User: I have a 79-residue minibinder and its target, the biotin carboxyl carrier protein of acetyl-CoA carboxylase from Termititenax, possibly just one domain of it.
Target sequence: MDFQRIEQFIKLVEQSDINGLTIEEGDCKIEIQKSNGPAVIPAGFFPPAPVAAEAADLVAVPETARVPGLQEIRSPMSGTFYQASAPDAAPLVKVGDRVDKGQPVCIVEAMKTFNEIEADSAGTIEEILAGNAQPVEAGQPLFRIRA
Starting binder: ESEFERVARRFKRVYRYAKRQGYPKYLNRQINRIYYMLWRLEKKYDEGELGEEFQEEFEDFKEAFEEYLREVRRWRRHN

A model of the two together, with the target as the first chain:
Amino acid sequence: MDFQRIEQFIKLVEQSDINGLTIEEGDCKIEIQKSNGPAVIPAGFFPPAPVAAEAADLVAVPETARVPGLQEIRSPMSGTFYQASAPDAAPLVKVGDRVDKGQPVCIVEAMKTFNEIEADSAGTIEEILAGNAQPVEAGQPLFRIRA
Amino acid sequence: ESEFERVARRFKRVYRYAKRQGYPKYLNRQINRIYYMLWRLEKKYDEGELGEEFQEEFEDFKEAFEEYLREVRRWRRHN
Repeated sequence: MDFQRIEQFIKLVEQSDINGLTIEEGDCKIEIQKSNGPAVIPAGFFPPAPVAAEAADLVAVPETARVPGLQEIRSPMSGTFYQASAPDAAPLVKVGDRVDKGQPVCIVEAMKTFNEIEADSAGTIEEILAGNAQPVEAGQPLFRIRA
Repeated sequence: ESEFERVARRFKRVYRYAKRQGYPKYLNRQINRIYYMLWRLEKKYDEGELGEEFQEEFEDFKEAFEEYLREVRRWRRHN
């Protein structure tokens, strides 16, 4: 294991949207994590299972509900889910799209009113969990986002 | 031509006009919602599902469309 390979791995993590990289070679283990803001997990403390994306290590939710680097956008209300602003319009987002905080990602129609649902954080759409014109309930997950 | 077909064509003309006018977001959201109502109705119409549920939805669509036209006139008077 040489310094130039370590530097290449650091560059790879910087250039990609991944939250971390873990490499194990025999007795040597290298763990690189993108952590914004609070404490970075020390290299000596290593359950490799929790990727220390900053959101995953800030356990504000039950640990069993948290997948590192994945977050959900949930409907704030019961209604009907639409992927586009109009039937003949392109979807607001699709799987693989990068979204920014505050970016509209879908429509929930409730009480004869369209409500634009915005992303709570930046990330990449990993999965769309509701179908177009599908009834949804308040709190129902609509998207998975990979930070 | 049926009443549904005439009203649908009228709505689509109003819709295309509205998209050129720079109306405020609440009016654009309102007409987009009505277009989704029409989209559901057209699927039933094309499939021949013209029973009581279709008729109720069609009346609801017509009412929403008239309310939109009233809101547009109200907005124009103040802007």
Where do the two meet?

Advisor: On the target, the site combines strand residues (Tyr82, Glu109, Thr113, Phe114, Ala133) with loop residues (Ala84 to Asp88, Lys112, Asn132). It is largely nonpolar, with charges at Asp88, Glu109 and Lys112. The starting binder meets it mainly through helix 2: Asn32, Arg33, Tyr35, Tyr36, Trp39 and Arg40. Nothing here is tested in the laboratory; the structures and all effects on binding are a model's predictions.

User: Take the Tyr15→Ile, Tyr36→Trp mutant. In the starting binder, Tyr15 in helix 1 only grazes the target's Ala86 and Asp88. Tyr36 in helix 2 lies against Tyr82, Ala86, Pro87 and Phe114, and its side chain hydrogen-bonds to the backbone of Ala84 and Ala86. Does the mutant bind less or more avidly than the start?

Advisor: More avidly, the model predicts, so it becomes the running best. Trp36 keeps its predecessor's nonpolar neighbors, adds Ala84 and Asn132, and retains the hydrogen bond to the backbone of Ala84 but not Ala86. Ile15 has no lasting contact, while the binder's Lys19 gains a salt bridge with Asp88. Trp36's larger aromatic surface may explain the gain, though the two replacements are not tested apart.

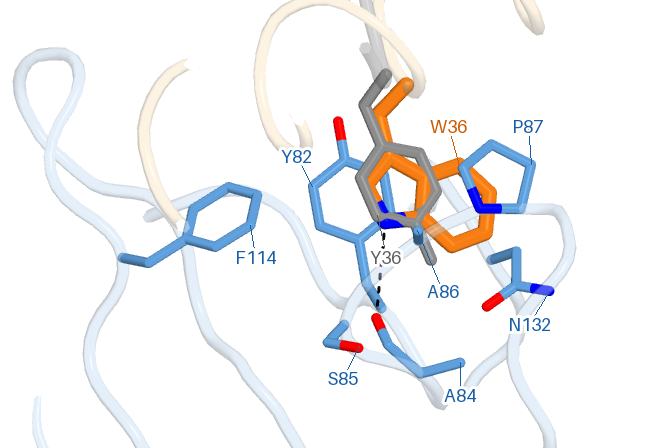
Tyr36→Trp beside target residues Tyr82, Ala84, Ala86, Pro87 and Phe114, with the old side chain gray, the new one orange and the target's residues blue. Only one of the repeated predictions is pictured each time, with dashes for its possible hydrogen bonds; a bond that most other predictions lack is treated as absent in the text.

User: Next, Lys19→Arg with Tyr35→Arg. Lys19, in helix 1, has that salt bridge with Asp88; Tyr35, in helix 2, rests on Pro87 and Asp88. Is complex formation favoured or disfavoured?

Advisor: Disfavoured, by prediction, and the running best stays. Arg19 preserves the salt bridge. Arg35 forms another with Asp88 and touches Ala86 and Pro87. Extra positive charge at Asp88 apparently does not make up for the lost aromatic ring, if position 35 is the cause.

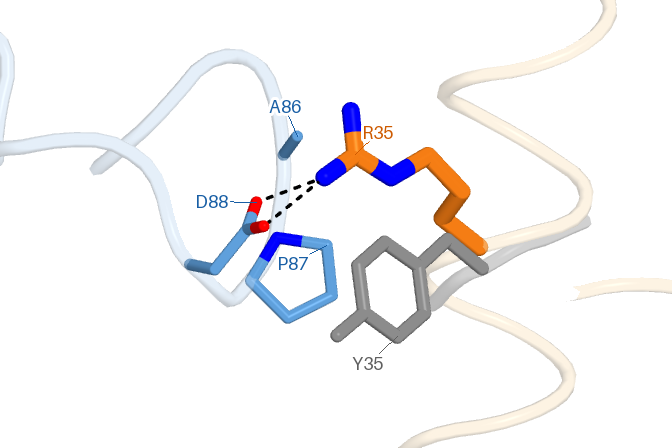
Tyr35→Arg beside target residues Ala86, Pro87 and Asp88.

User: Explain what Lys19→Leu plus Arg29→Gln does to binding. In the running best, Lys19 pairs with Asp88, and Arg29, in helix 2, forms a salt bridge with the target's Glu116.

Advisor: It is predicted to impair binding, so the mutant is dropped. Leu19 reaches nothing on the target, and Gln29 only brushes Phe114. The likely reason is that neutral side chains cannot replace the two salt bridges, but the model does not show which loss matters more.

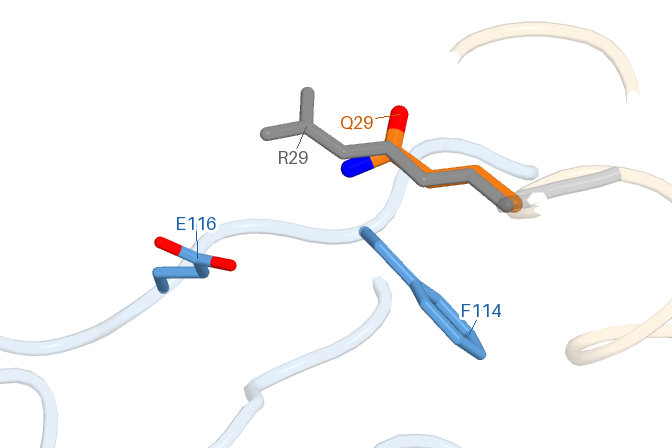
Arg29→Gln beside target residues Phe114 and Glu116.

User: Assume Lys19→Arg and Tyr35→Leu are introduced. Lys19 again starts with its Asp88 salt bridge, and Tyr35 with Pro87 and Asp88. Is binding predicted to drop?

Advisor: Yes, it is predicted to drop, and the running best is unchanged. Arg19 still pairs with Asp88, but Leu35 touches only Pro87, and the Arg29 salt bridge with Glu116 disappears. Leucine offers neither an aromatic ring nor a polar group, which may be why it suits this spot poorly. Arg19 is present too, so the blame is not certain.

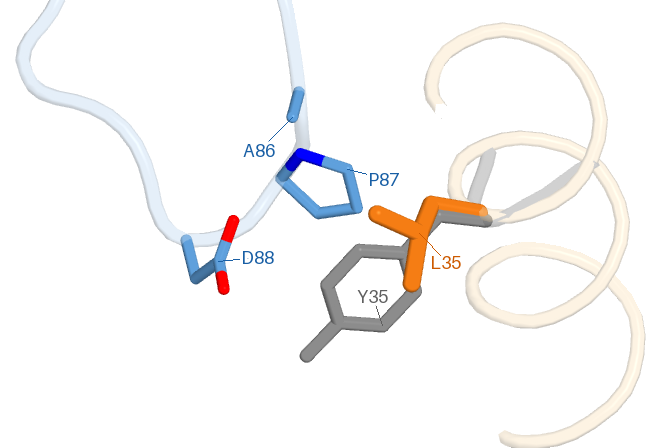
Tyr35→Leu beside target residues Ala86, Pro87 and Asp88.

User: What about Tyr35→Phe with Arg40→Lys? Tyr35 sits on Pro87 and Asp88. Arg40, further along helix 2, hydrogen-bonds to Tyr82 and lies against Ala133. Does this mutant bind less or more avidly than the running best?

Advisor: Far less avidly, according to the model, so it is not kept. No dependable placement emerges, which leaves no new contacts to interpret. Phe35 keeps the ring but loses the hydroxyl, so the polar group may matter beside Asp88. This mutant alone cannot separate that from the effect of Lys40.

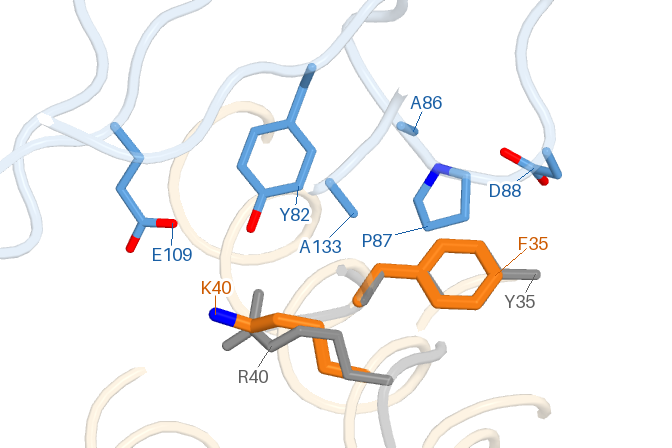
Tyr35→Phe and Arg40→Lys, with target residues Tyr82, Pro87, Asp88 and Ala133.

User: Now Arg29→Ala with Trp36→Asp. Arg29 pairs with Glu116; Trp36 covers Tyr82, Ala84, Ala86, Pro87, Phe114 and Asn132 and hydrogen-bonds to the backbone of Ala84. Is complex formation favoured or disfavoured?

Advisor: Strongly disfavoured, in the prediction, and the running best stands. The model cannot settle how the mutant docks. A small, charged aspartate is probably a poor substitute for a large aromatic on this mostly nonpolar surface, although Ala29 may contribute.

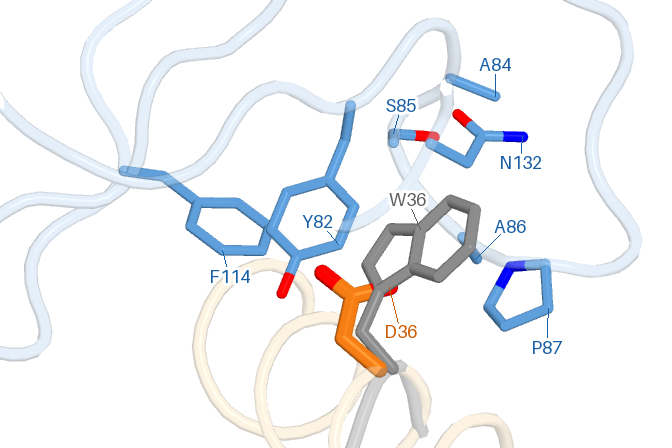
Trp36→Asp laid onto the earlier design's pose, with target residues Tyr82, Ala86, Pro87 and Phe114.

User: Explain what His78→Ala does. His78 is in helix 3, near the end of the chain, and has no lasting contact with the target.

Advisor: It leaves predicted binding about the same, so the running best is retained. Ala78 has no lasting contact either, which fits the result. The Arg29 salt bridge with Glu116 is missing from this model without an evident penalty, so that bridge may not be essential.

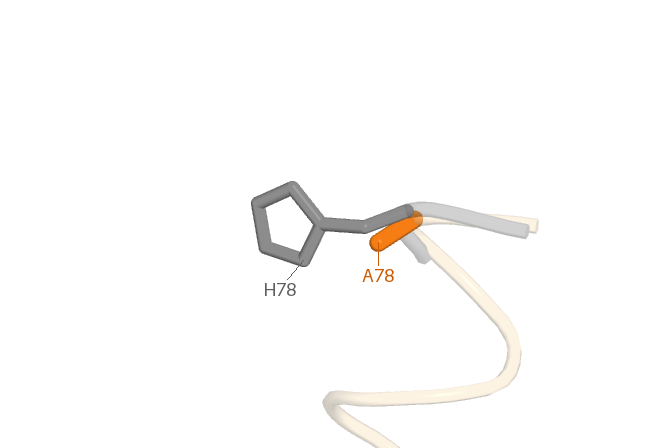
His78→Ala, with the old binder laid onto the new pose and no target residue close enough to be drawn.

User: Assume Trp39→Glu and Arg40→Phe, neighbors in helix 2. Trp39 lies on Pro87 and Ala133; Arg40 hydrogen-bonds to Tyr82 and touches Ala133. Is binding predicted to drop?

Advisor: Yes, by a large margin in the prediction, and the mutant is set aside. Its pose is too uncertain to read contacts from. Glu39 puts a charge where a broad aromatic had met nonpolar residues, a plausible cause, but Phe40 also removes a positive charge and the two effects cannot be divided.

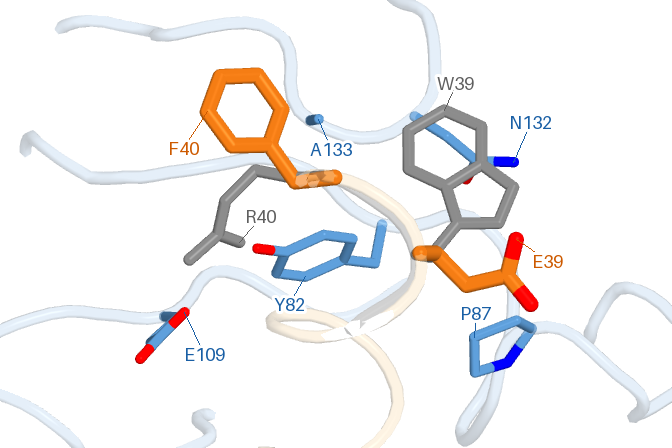
Trp39→Glu and Arg40→Phe laid onto the earlier design's pose, with target residues Tyr82, Pro87, Asn132 and Ala133.

User: Consider Arg40→Glu alone. Arg40 has the same contacts with Tyr82 and Ala133. Does the mutant bind less or more avidly than the running best?

Advisor: Less avidly, the model predicts, so nothing is carried forward. Glu40 keeps the hydrogen bond to Tyr82 but loses Ala133, and Arg29 no longer pairs with Glu116. The shorter, negatively charged side chain seems less suited here, perhaps because it gives up that contact with Ala133.

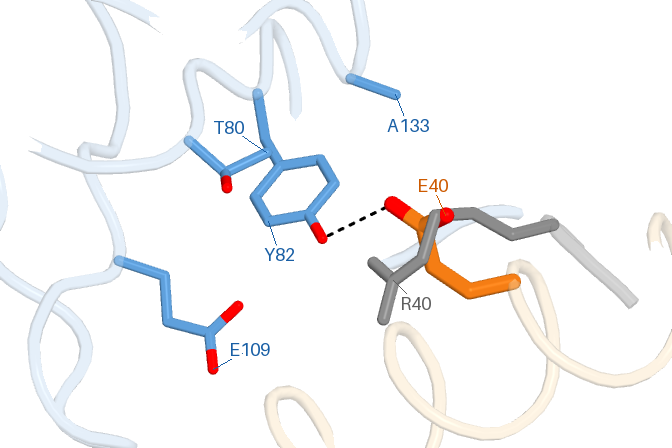
Arg40→Glu beside target residues Tyr82, Glu109 and Ala133.

User: And Trp36→Ser alone? Trp36 still covers Tyr82, Ala84, Ala86, Pro87, Phe114 and Asn132, with its hydrogen bond to the backbone of Ala84. Is complex formation favoured or disfavoured?

Advisor: Strongly disfavoured, as modelled, so the running best is unchanged. Again no trustworthy pose appears. Because this is a single replacement, the predicted loss belongs to position 36. Serine is small and polar, and probably leaves much of the nonpolar surface uncovered.

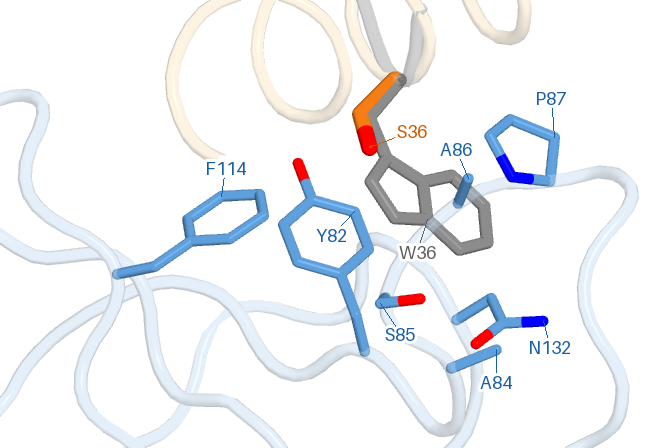
Trp36→Ser laid onto the earlier design's pose, with target residues Tyr82, Ala86, Pro87 and Phe114.

User: Explain what Lys44→Met does. Lys44 is in helix 2 and makes no lasting contact with the target.

Advisor: It leaves predicted binding about level, and the running best stays. Met44 does not engage the target either, so the position appears to lie outside the working interface.

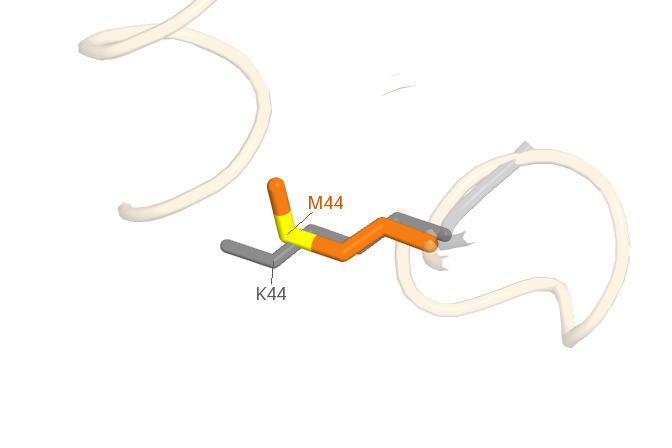
Lys44→Met, with no target residue close enough to be drawn.

User: Assume Arg40→Lys is introduced by itself. Arg40 hydrogen-bonds to Tyr82 and touches Ala133. Is binding predicted to drop?

Advisor: No, it is predicted to stay about level, and the running best is kept. Lys40 preserves both contacts, probably because it is also long and positively charged. Two contacts vanish elsewhere: Arg29 with Glu116, and the Arg33 hydrogen bond to the backbone of Lys112. Since Lys40 is tolerated alone, the earlier collapse with Phe35 points more towards position 35, without proving it.

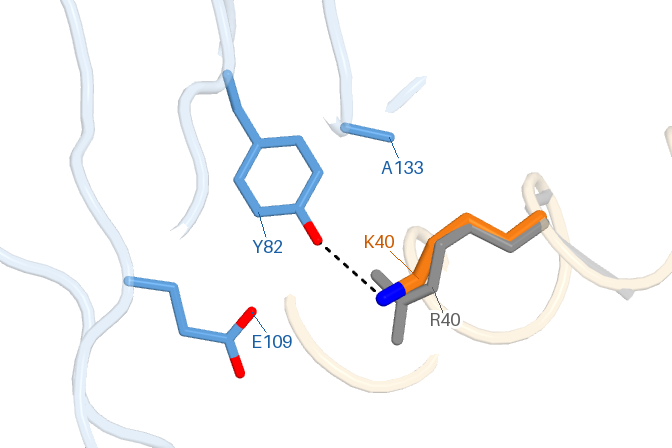
Arg40→Lys beside target residues Tyr82, Glu109 and Ala133.

User: Next comes Arg29→Asp with Trp36→Lys. Arg29 pairs with Glu116, and Trp36 has its broad contact around Pro87 and Phe114 plus the hydrogen bond to the backbone of Ala84. Does the mutant bind less or more avidly than the running best?

Advisor: Far less avidly, by prediction, so it is not adopted. The model finds no reliable pose. Lysine is long but charged and not aromatic, so length alone probably cannot replace tryptophan. Asp29, which would face Glu116 with a like charge, may add to the loss.

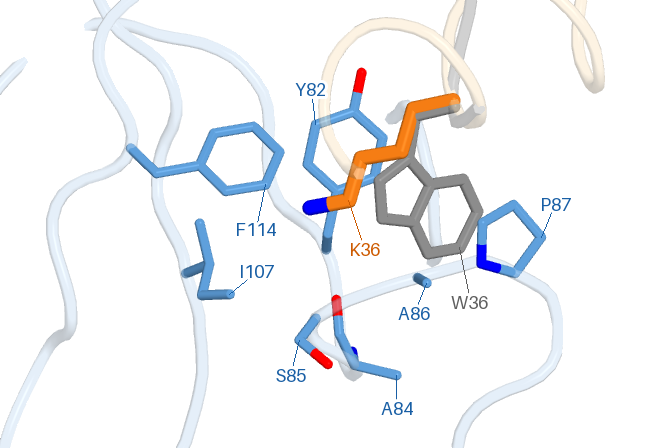
Trp36→Lys laid onto the earlier design's pose, with target residues Tyr82, Ala86, Pro87 and Phe114.

User: Try Lys19→Tyr with Arg33→His. Lys19 pairs with Asp88. Arg33, in helix 2, touches Glu109, Lys112 and Phe114, forms a salt bridge with Glu109 and hydrogen-bonds to the backbone of Lys112. Is complex formation favoured or disfavoured?

Advisor: Disfavoured, the model predicts, and the running best remains. His33 retains only Phe114, and Tyr19 just skims Ala86. Tyr35 gains a hydrogen bond to Asp88, but that does not rescue the mutant. The shorter histidine probably cannot cover what arginine does, though losing Lys19 may matter as well.

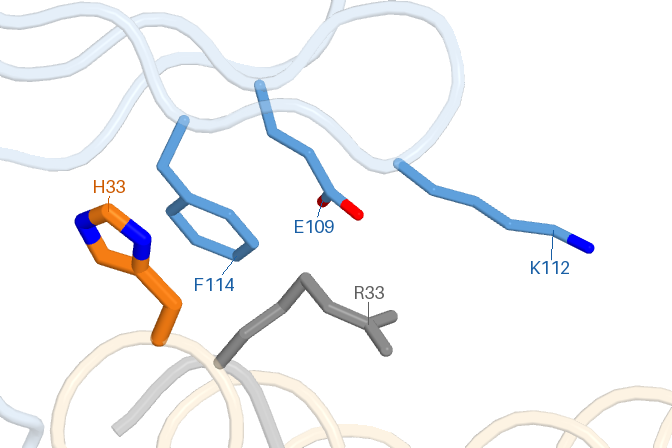
Arg33→His beside target residues Glu109, Lys112 and Phe114.

User: Explain what Ile15→Arg with Arg29→Met does. Ile15, in helix 1, has no lasting contact; Arg29 pairs with Glu116.

Advisor: It is predicted to enhance binding, and this mutant becomes the running best. Arg15 forms a salt bridge with Asp88, and Met29 lies against Phe114. The binder's Lys25 takes over the pairing with Glu116, while Lys19 loses Asp88 and Trp39 loses Ala133. A charge matched to Asp88 and a nonpolar side chain on Phe114 both make sense, but their shares are unknown.

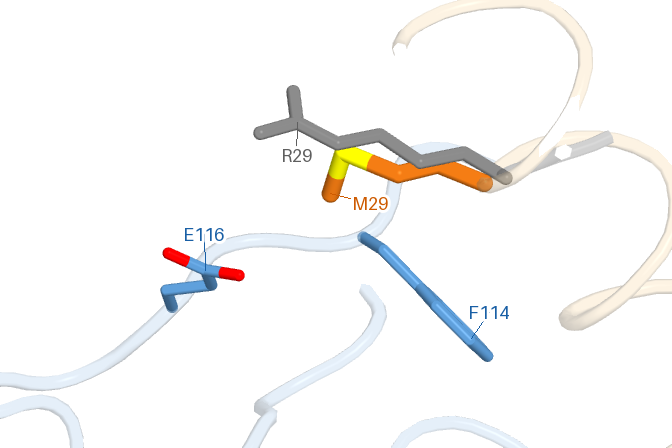
Arg29→Met beside target residues Phe114 and Glu116.

User: Assume Arg15→Lys and Met29→Leu are introduced into this new running best. Arg15 pairs with Asp88, and Met29 rests on Phe114. Is binding predicted to drop?

Advisor: Yes, it is predicted to drop, so Arg15 and Met29 stay. Lys15 has only a marginal contact with Asp88, and Leu29 only a marginal one with Phe114. Similar charge or greasiness is apparently not enough if the contact loosens, but the two losses cannot be weighed separately.

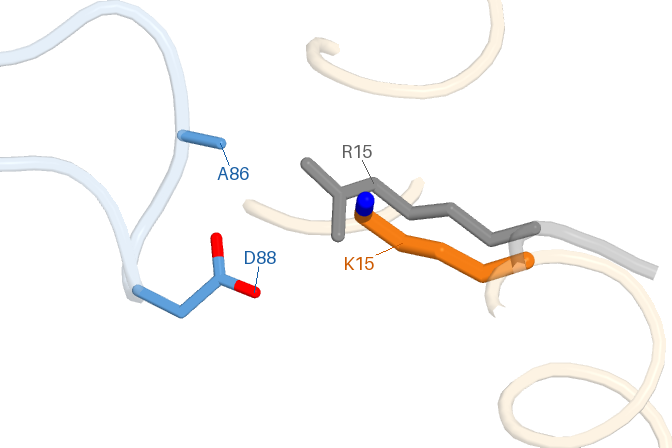
Arg15→Lys beside target residues Ala86 and Asp88.

User: Take Ala64→Asp alone. Ala64 is in helix 3 and does not contact the target steadily. Does the mutant bind less or more avidly than the running best?

Advisor: More avidly, in the model's prediction, so it replaces the running best. Asp64 forms a salt bridge with Lys112. As the only replacement, it accounts for the predicted gain, most likely by setting a negative charge against the target's positive one.

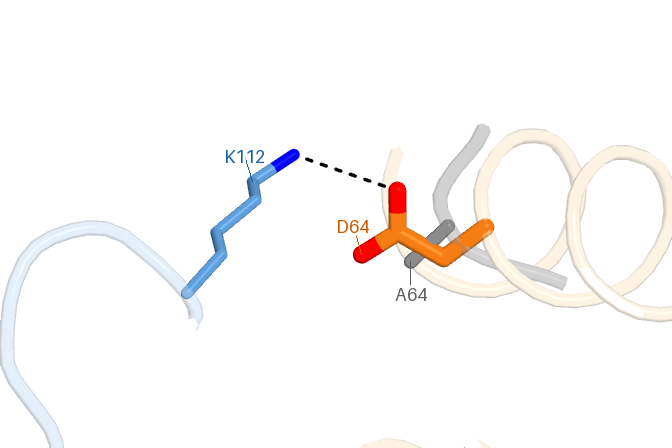
Ala64→Asp beside target residue Lys112.

User: Which design stands at the end?

Advisor: The Ala64→Asp mutant is the overall best, and is predicted to bind far better than the start. It carries Arg15, Met29, Trp36 and Asp64.
Final binder: ESEFERVARRFKRVRRYAKRQGYPKYLNMQINRIYWMLWRLEKKYDEGELGEEFQEEFEDFKEDFEEYLREVRRWRRHN
Its modelled interface is confident, and Lys19 pairs with Asp88 again, alongside Arg15.

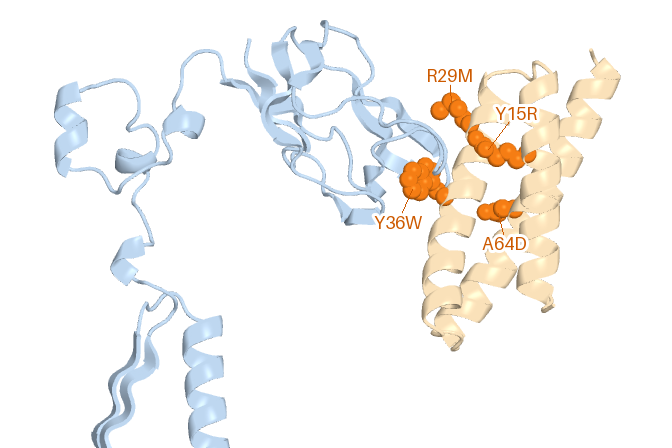
The whole final complex, with the target pale blue, the binder pale orange, and the side chains that differ from the start as orange spheres.

User: So what does this target want from a binder?

Advisor: The predictions favor a large aromatic at the center of helix 2. Position 36 is the clearest case: tryptophan covers Tyr82, Pro87 and Phe114, whereas serine alone, and aspartate or lysine in pairs, go with a predicted collapse. Position 35 favors tyrosine beside Pro87 and Asp88; arginine, leucine and phenylalanine all do worse, though always with a second replacement. Trp39 also looks worth keeping, on the evidence of one double mutant.

Around that core, the predictions favor matched charges. Asp88 suits a positive side chain from helix 1, with Arg15 apparently better than lysine there and Lys19 in support. Lys112 suits Asp64. Position 40 accepts arginine or lysine, but not glutamate. Arg33 seems better than histidine, and Met29 better than leucine against Phe114, both with the doubt that comes from paired replacements.

What to avoid is a small or charged residue at position 36, a negative charge at position 40, and trading Tyr35 for charge or plain greasiness. Positions 44 and 78 tolerate the replacements tried and offer little predicted gain from them.